Editing a minibinder against dihydrofolate reductase

A proline sits in a loop of dihydrofolate reductase from Eubacteriales, just past the end of a helix, offering a rigid ring of carbon for another protein to lean on. Around it lie leucines, a second proline and several charged side chains. This was the site for a 64-residue minibinder, edited by a script in successive trials, each built on the best design so far, the current lead. Every structure and every effect on binding described here was computed, and none was measured.

The target sequence: MNFIVAADLDYGIAKNGDLLARLPKDLQFFKEKTLGNVVIMGRKTLESLPGKKPLPGRTTLILSRSPEYTCENAVVLHSAGEVLTWLKERQIPEEQVFVSGGAEIYRLFMEYCQVGYLTKIYHRFGADRHIENMEQDAHWQETYRSPRQEENGYAYEWITYRRKE

The starting binder: QEEEEELEEEIEEALKEYMEVMGYKDEEDFREKNPEEYETAKEYLEEARKNKFSPNKIYIYIFR

Computed backbone of the complex, before any changes:
């Protein structure tokens, strides 16, 4: 499967439950990658979306430990094992599956990811949620890096990592 | 009452900031250059008005 994430220079991904920056071209990039595909997210990430509703045009899997939690137009699952079983039973191609946060969900599914889409923001926001630094992880190799992007006073690049193993 | 006036100001500011960031000169320019995006933005702001929530997710909503 893939992970997709925007992170700053400290590998921060969120502060006070919100995105670190408003980057329209990066939001469009996320849409283009995930539209028509499966996204995996935690309950907190789902609840940070407008109206606390799934993004349209995706198959949304929500991982929650709460057996009573439900969400219209999404599939609620309760463990990584249930997510993997759900995908296998439907023969979902791994390239169509995108782990999209938050921090605990990235941590839980990272070992199953072969490709990572990182938006690297050249700023330090003082985030309170982080992902692991894949630039210093020998298991990950950079295979693509976009030209420099600039929006809203921030510079960033789209970087693709592929797992060596 | 005061809360309704504050929300209306937030709604006006959210649209204004969005247009400035995206390079639209004003609402007429926004509507003319990207009518579908404009209608989506207005839909979100009307939902915020009716349901009395802060319009702080306008970017995510538009690019959803």
């Amino acid at each position: 499967m893939n992970f997709i994430v925007a992170a700053d220079l400290d590998y921060g991904i969120a502060k006070n439950g919100d995105l670190l920056a408003r980057l329209p071209k990066d939001l469009q990039f996320f849409k283009e990658k995930t539209l028509g595909n499966v996204v995996i997210m935690g309950r907190k990430t789902l609840e940070s979306l407008p109206g606390k509703k799934p993004l349209p045009g995706r198959t949304t899997l929500i991982l929650s430990r709460s057996p009573e939690y439900t969400c219209e137009n999404a599939v609620v699952l309760h463990s990584a094992g249930e997510v993997l079983t759900w995908l296998k039973e439907r023969q979902i191609p791994e390239e169509q599956v995108f782990v999209s946060g938050g921090a605990e969900i990235y941590r839980l599914f990272m070992e199953y990811c072969q490709v990572g889409y990182l938006t690297k923001i050249y700023h330090r926001f003082g985030a309170d949620r982080h992902i692991e630094n894949m630039e210093q992880d020998a298991h990950w190799q950079e295979t693509y890096r976009s030209p420099r992007q600039e929006e809203n006073g921030y510079a960033y690049e789209w970087i693709t990592y592929r797992r060596k193993e | 009452q005061e809360e309704e006036e504050e929300l209306e100001e937030e709604i006006e500011e959210a649209l204004k900031e969005y247009m400035e960031v995206m390079g639209y000169k004003d609402e007429e320019d926004f509507r003319e250059k990207n009518p579908e995006e404009y209608e989506t933005a207005k839909e979100y702001l009307e939902e915020a008005r009716k349901n009395k929530f802060s319009p702080n997710k306008i970017y995510i909503y538009i690019f959803r």

The binder began with its fourth helix doing most of the touching. Its K57, I60 and Y61 gathered around that loop proline, the target's P50, with K57 also forming a salt bridge to target D18. Binder Y59 and F63 lay against the target's other nearby proline, P24, as did M22 from the first helix. At the end of the chain, binder R64 reached target P56 and R58.

The first trial was Y44W, and under it predicted affinity held steady. In the binder's third helix, Y44 had only grazed target P50, whereas the larger tryptophan rested against it. Binder E47 also gained a salt bridge to target K53, and binder F53 met target G51. The added contacts brought no clear benefit, and the starting design remained the current lead.

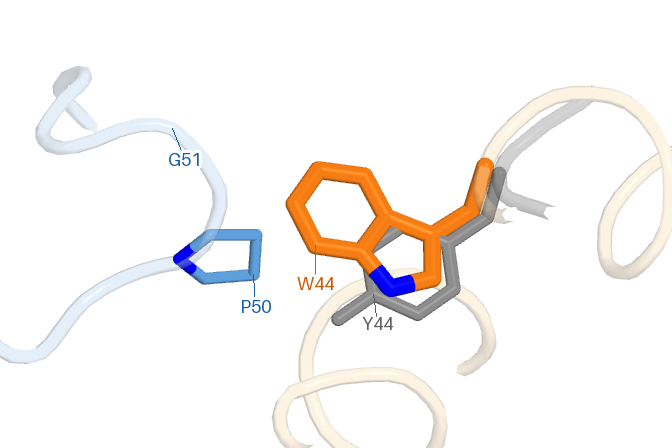
Y44W beside target P50 and G51, with the old side chain in gray, the new one in orange and the target's residues in blue. Here and below, any dashes link polar atoms that lie close in one sampled model; some don't hold up in repeat predictions, and the text doesn't count them.

Y44F and I60A together produced looser predicted binding than the current lead. The binder could no longer be placed on the target with confidence, so there were no new contacts to read. Binder I60 had lain against target L19 and P50, and alanine would leave much of that greasy space empty. That seems a likelier cause than removing the hydroxyl from the peripheral Y44, but the edits were not separated. Both were dropped.

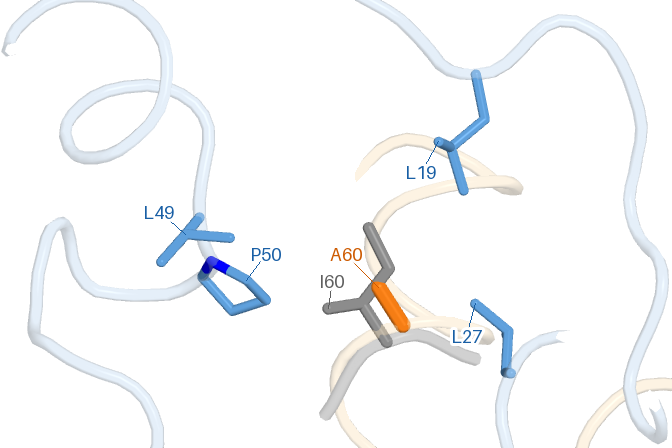
I60A with target L19, L27, L49 and P50.

R64N was likely an improvement, according to the prediction. The binder's terminal arginine had touched target P56 and hydrogen-bonded through its backbone to target R58. Asparagine kept that bond, added another to R58 and one to the backbone of target L27, and nestled against target K31 and L55. A short, neutral amide plausibly suits a spot flanked by lysine and arginine better than another positive charge does. R64N entered the current lead.

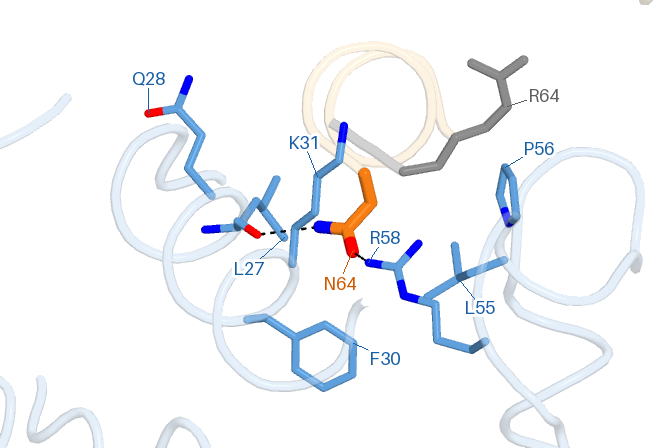
R64N among target L27, K31, L55, P56 and R58.

When Y59E was applied, modelled binding went down. The binder's tyrosine had lain along target R22. Glutamate formed a salt bridge with that arginine and touched target L27, while binder E17 also paired with R22 and binder N64 lost touch with target K31. Exposed salt bridges often earn little because water competes for both charges, and these apparently could not replace a broad aromatic face. The tyrosine stayed.

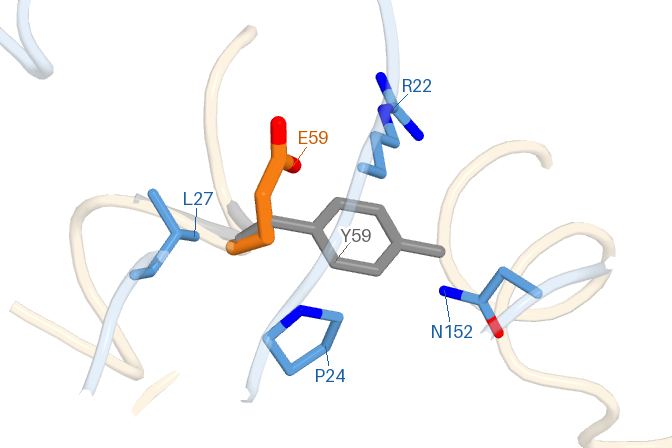
Y59E near target R22, P24 and L27.

The K57Q and N64Y double mutant was expected to bind far less avidly than the current lead, and no reliable pose emerged. Binder K57 had paired with target D18, hydrogen-bonded to the backbone of target S48 and touched P50. Glutamine removed its charge, while tyrosine put a bulky ring where binder N64 had made close polar contacts with target L27 and R58. Either change could have done the damage, and neither was kept.

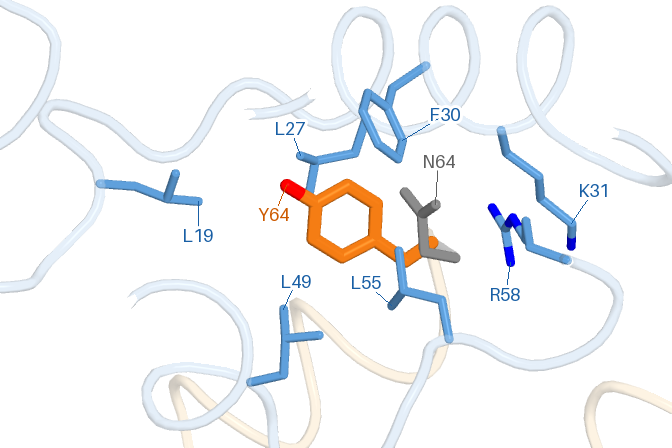
N64Y with target L27, F30, K31, L55 and R58.

Under E17D, computed affinity was essentially unchanged. Neither the glutamate nor the shorter aspartate, on the binder's first helix, held a steady contact with the target in this pose. Trimming one carbon while keeping the charge therefore had little to act on, and the current lead kept its glutamate.

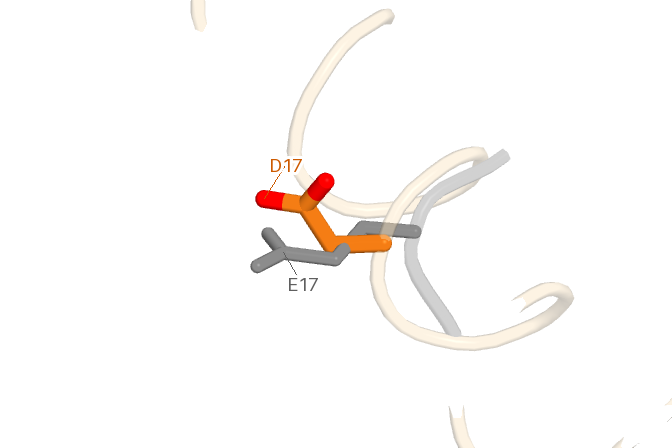
E17D, with no target residue close enough to be drawn.

E10L and D26S, made together, gave tighter predicted binding. Neither binder position, one in the first helix and the other in a loop, had a steady target contact before or after, yet the interface shifted. Binder V21 settled against target P24 and Q28, and binder F53 against P50. Meanwhile binder M22 left P24, and K57 lost its bonds to target D18 and S48. Removing two negative charges may have altered how the binder sat, though neither edit can be credited alone. Both joined the current lead.

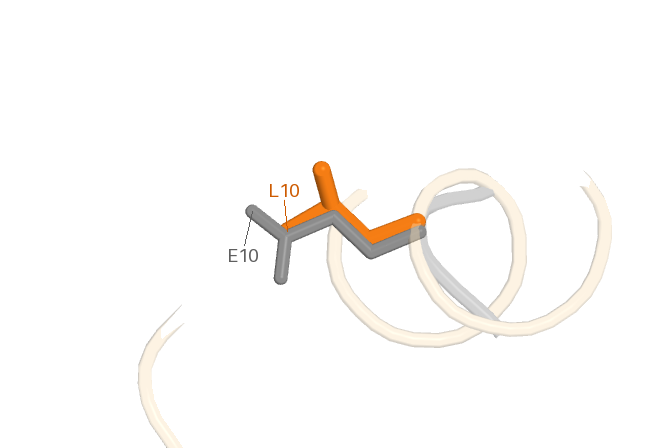
E10L, with the old binder laid onto the new pose and no target residue close enough to be drawn.

I60M came out as a likely setback in the prediction. Methionine touched target L19 and P50, just as the binder's isoleucine had, so the contacts alone do not explain the result. One possibility is that a branched, fairly rigid side chain fills this hydrophobic gap more snugly than a long, flexible one. Isoleucine was retained.

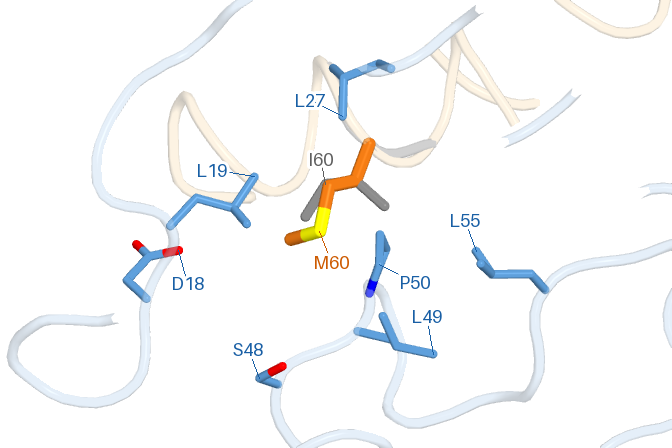
I60M among target L19, L27, L49 and P50.

With Y61L in place, modelled binding went up. Leucine lay against target P50, as the binder's tyrosine had. Elsewhere, binder F53 gained target G51, F63 gained target Q28, and N64 moved against target P56 while giving up a hydrogen bond and some packing with R58. The smaller side chain may have let the fourth helix seat more comfortably around the proline. Y61L was carried forward.

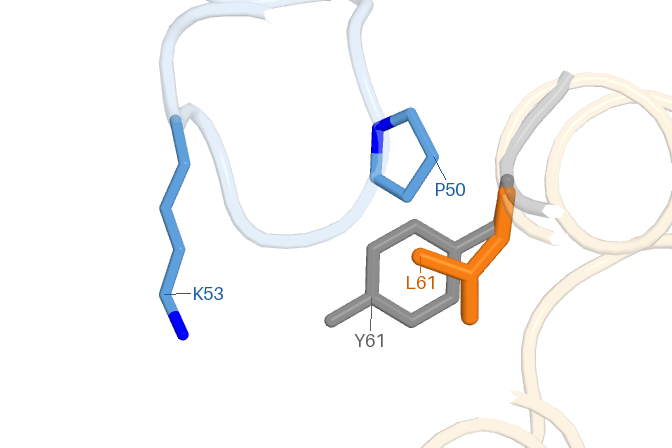
Y61L beside target P50 and K53.

E17D came up again, and this mutant was expected to bind more avidly than the current lead. By now the binder's position 17 touched target P24, and it did so with either side chain. No new contact accounts for the gain, although the shorter aspartate may fit more neatly against the ring. It was kept, and it showed that an edit with no effect in one background can matter in another.

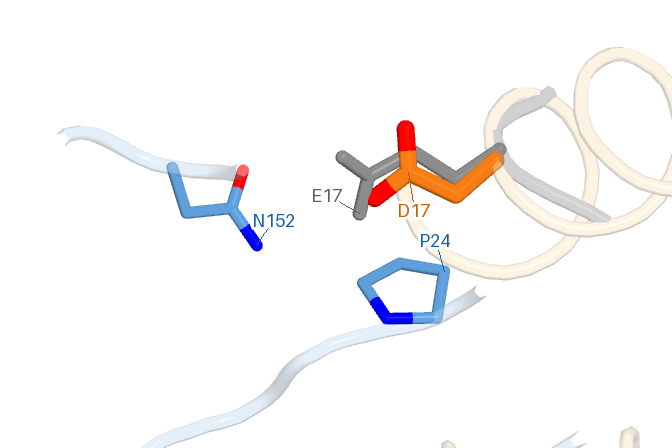
E17D near target P24 and N152.

Under L61F, predicted affinity fell. Phenylalanine still met target P50, while binder N64 slipped off target P56, touched L55 and regained a hydrogen bond to R58. Leucine had now outperformed both tyrosine and phenylalanine at binder position 61, which suggests that the trouble was the aromatic ring's bulk or shape more than tyrosine's hydroxyl. Leucine stayed.

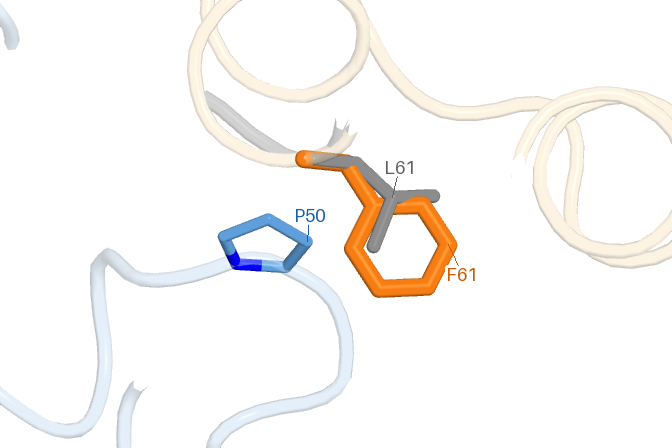
L61F against target P50.

N56Y produced looser computed binding than the current lead. In the binder's fourth helix, N56 had hydrogen-bonded to both target D18 and R22. Tyrosine still touched them and spread over target L19 and A21, but made neither bond, and binder N64 again moved from target P56 toward L55 and R58. Wider coverage apparently did not repay the lost hydrogen bonds, and the edit was discarded.

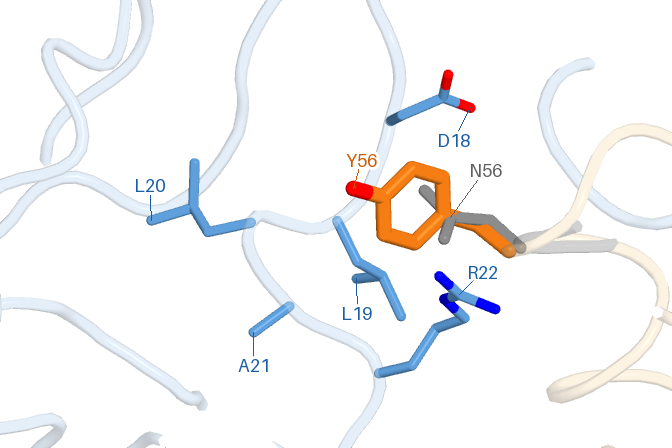
N56Y along the target loop from D18 to R22.

D17F was predicted to be a step backward. Phenylalanine touched target P24, as the binder's aspartate had, but binder F63 lost target Q28 and N64 made the same move away from P56. Aromatic rings often pair well with proline, yet this one may have been too large to fit without nudging the rest of the interface. The current lead kept D17.

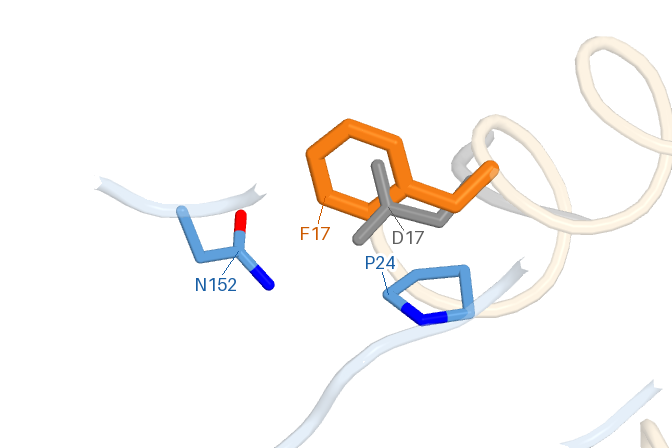
D17F near target P24 and N152.

When D17E and P55Y were applied together, modelled binding dropped sharply. The restored glutamate touched target P24 and gained a hydrogen bond to target N152, and tyrosine took over the binder proline's contact with target R22. However, binder V21 and M22 both lost target Q28, and N64 left P56. D17E undid an earlier gain, and replacing a proline at the start of the fourth helix may have loosened the local structure as well. Their shares of the loss are unknown, and both were rejected.

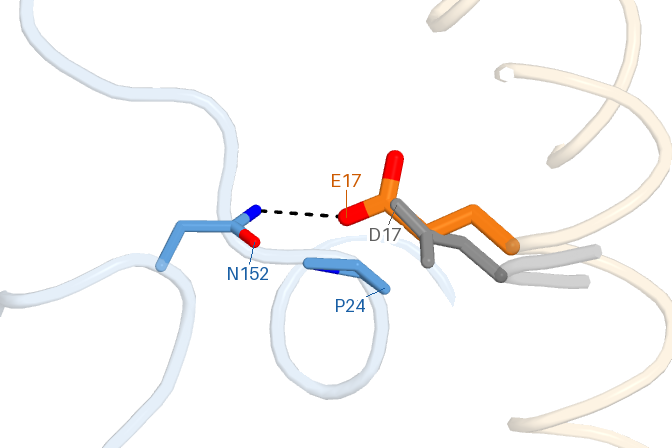
D17E beside target P24 and N152.

The N56F mutant was expected to bind less avidly than the current lead. Phenylalanine covered the whole target stretch from D18 to R22, but its ring could not replace the hydrogen bonds that the binder's asparagine made at either end. Binder N64 shifted as it had with N56Y. Two aromatics had now fared alike here, pointing to a preference for a small polar side chain, and N56 remained.

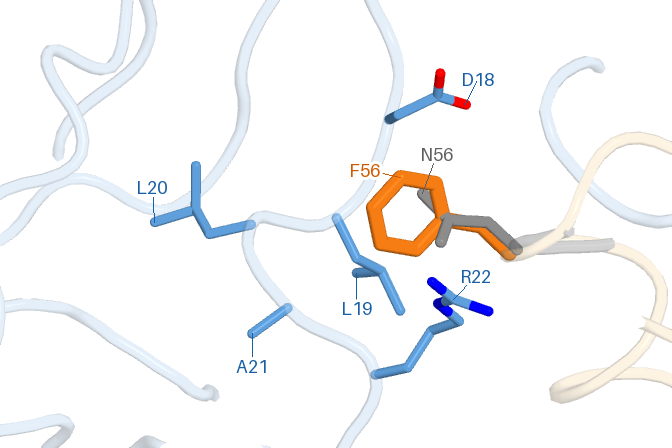
N56F alongside target D18, L19, L20, A21 and R22.

Under F53W, computed affinity declined. From its binder loop, tryptophan lay against target P50 and G51, the same partners phenylalanine had, while binder N64 again traded target P56 for L55 and R58. The contacts give no clear cause, though the larger ring evidently found nothing new to hold. Phenylalanine was retained.

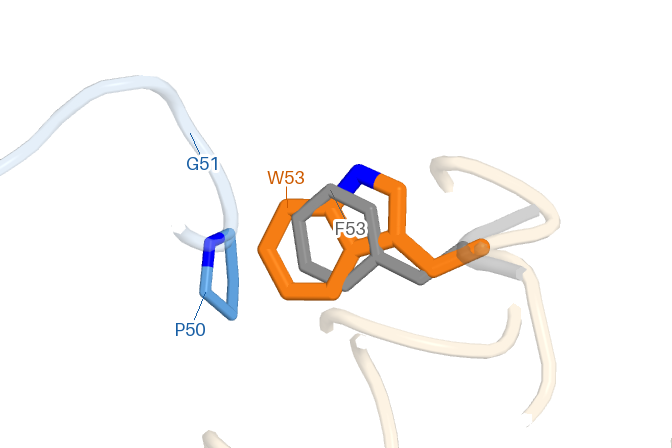
F53W against target P50 and G51.

P55Y combined with F63L gave much looser predicted binding. Tyrosine at binder position 55 again touched target R22. Binder F63 had spanned target P24, L27 and Q28, whereas leucine reached only L27, and binder M22 also lost Q28. Shrinking that hydrophobic contact was plausibly costly, but P55Y had featured in another large loss and was never tried alone, so the blame cannot be divided. Neither edit was kept.

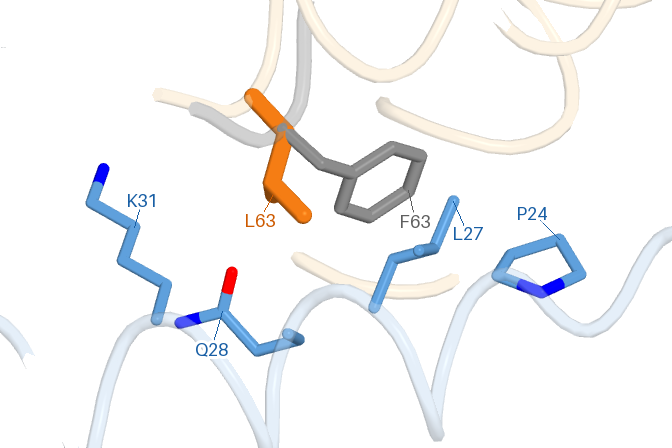
F63L with target P24, L27, Q28 and K31.

The best design overall was the one reached with the second E17D trial, carrying E10L, E17D, D26S, Y61L and R64N. It was predicted to bind far better than the start, with a confidently modelled interface.

Its sequence: QEEEEELEELIEEALKDYMEVMGYKSEEDFREKNPEEYETAKEYLEEARKNKFSPNKIYILIFN

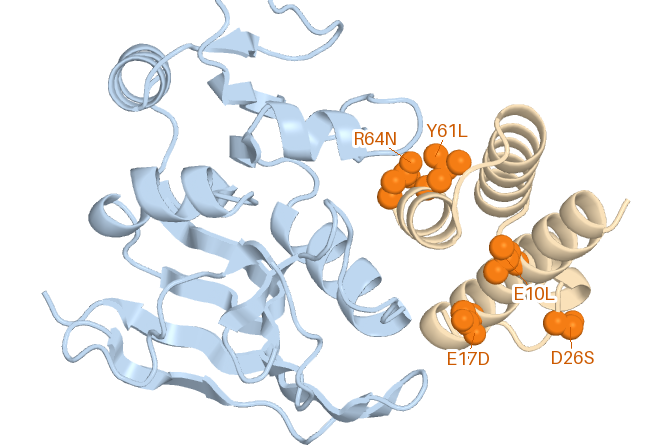
The whole final complex, with the target in pale blue, the binder in pale orange and the side chains that differ from the start as orange spheres.

For this target, the predictions favor well-fitted hydrophobic cover on two prolines. Around target P50, that means isoleucine at binder position 60, leucine at 61 and phenylalanine at 53, with K57 alongside. Around target P24, L27 and Q28, it means the binder's Y59 and F63, supported by V21, M22 and a short aspartate at 17. The evidence for keeping binder K57, F63 and P55 is less direct, since each was changed only in paired edits.

At the polar spots, the predictions favor small amides: binder N56 to hydrogen-bond with target D18 and R22, and binder N64 next to target R58. They also favor L10 and S26 as a pair, away from the interface. They disfavor aromatic rings at binder positions 17, 56 and 61, tryptophan at 53, methionine at 60, and trading the ring at 59 for a salt bridge. Extra bulk and extra contacts often failed to raise predicted affinity, so a side chain's fit is the better guide.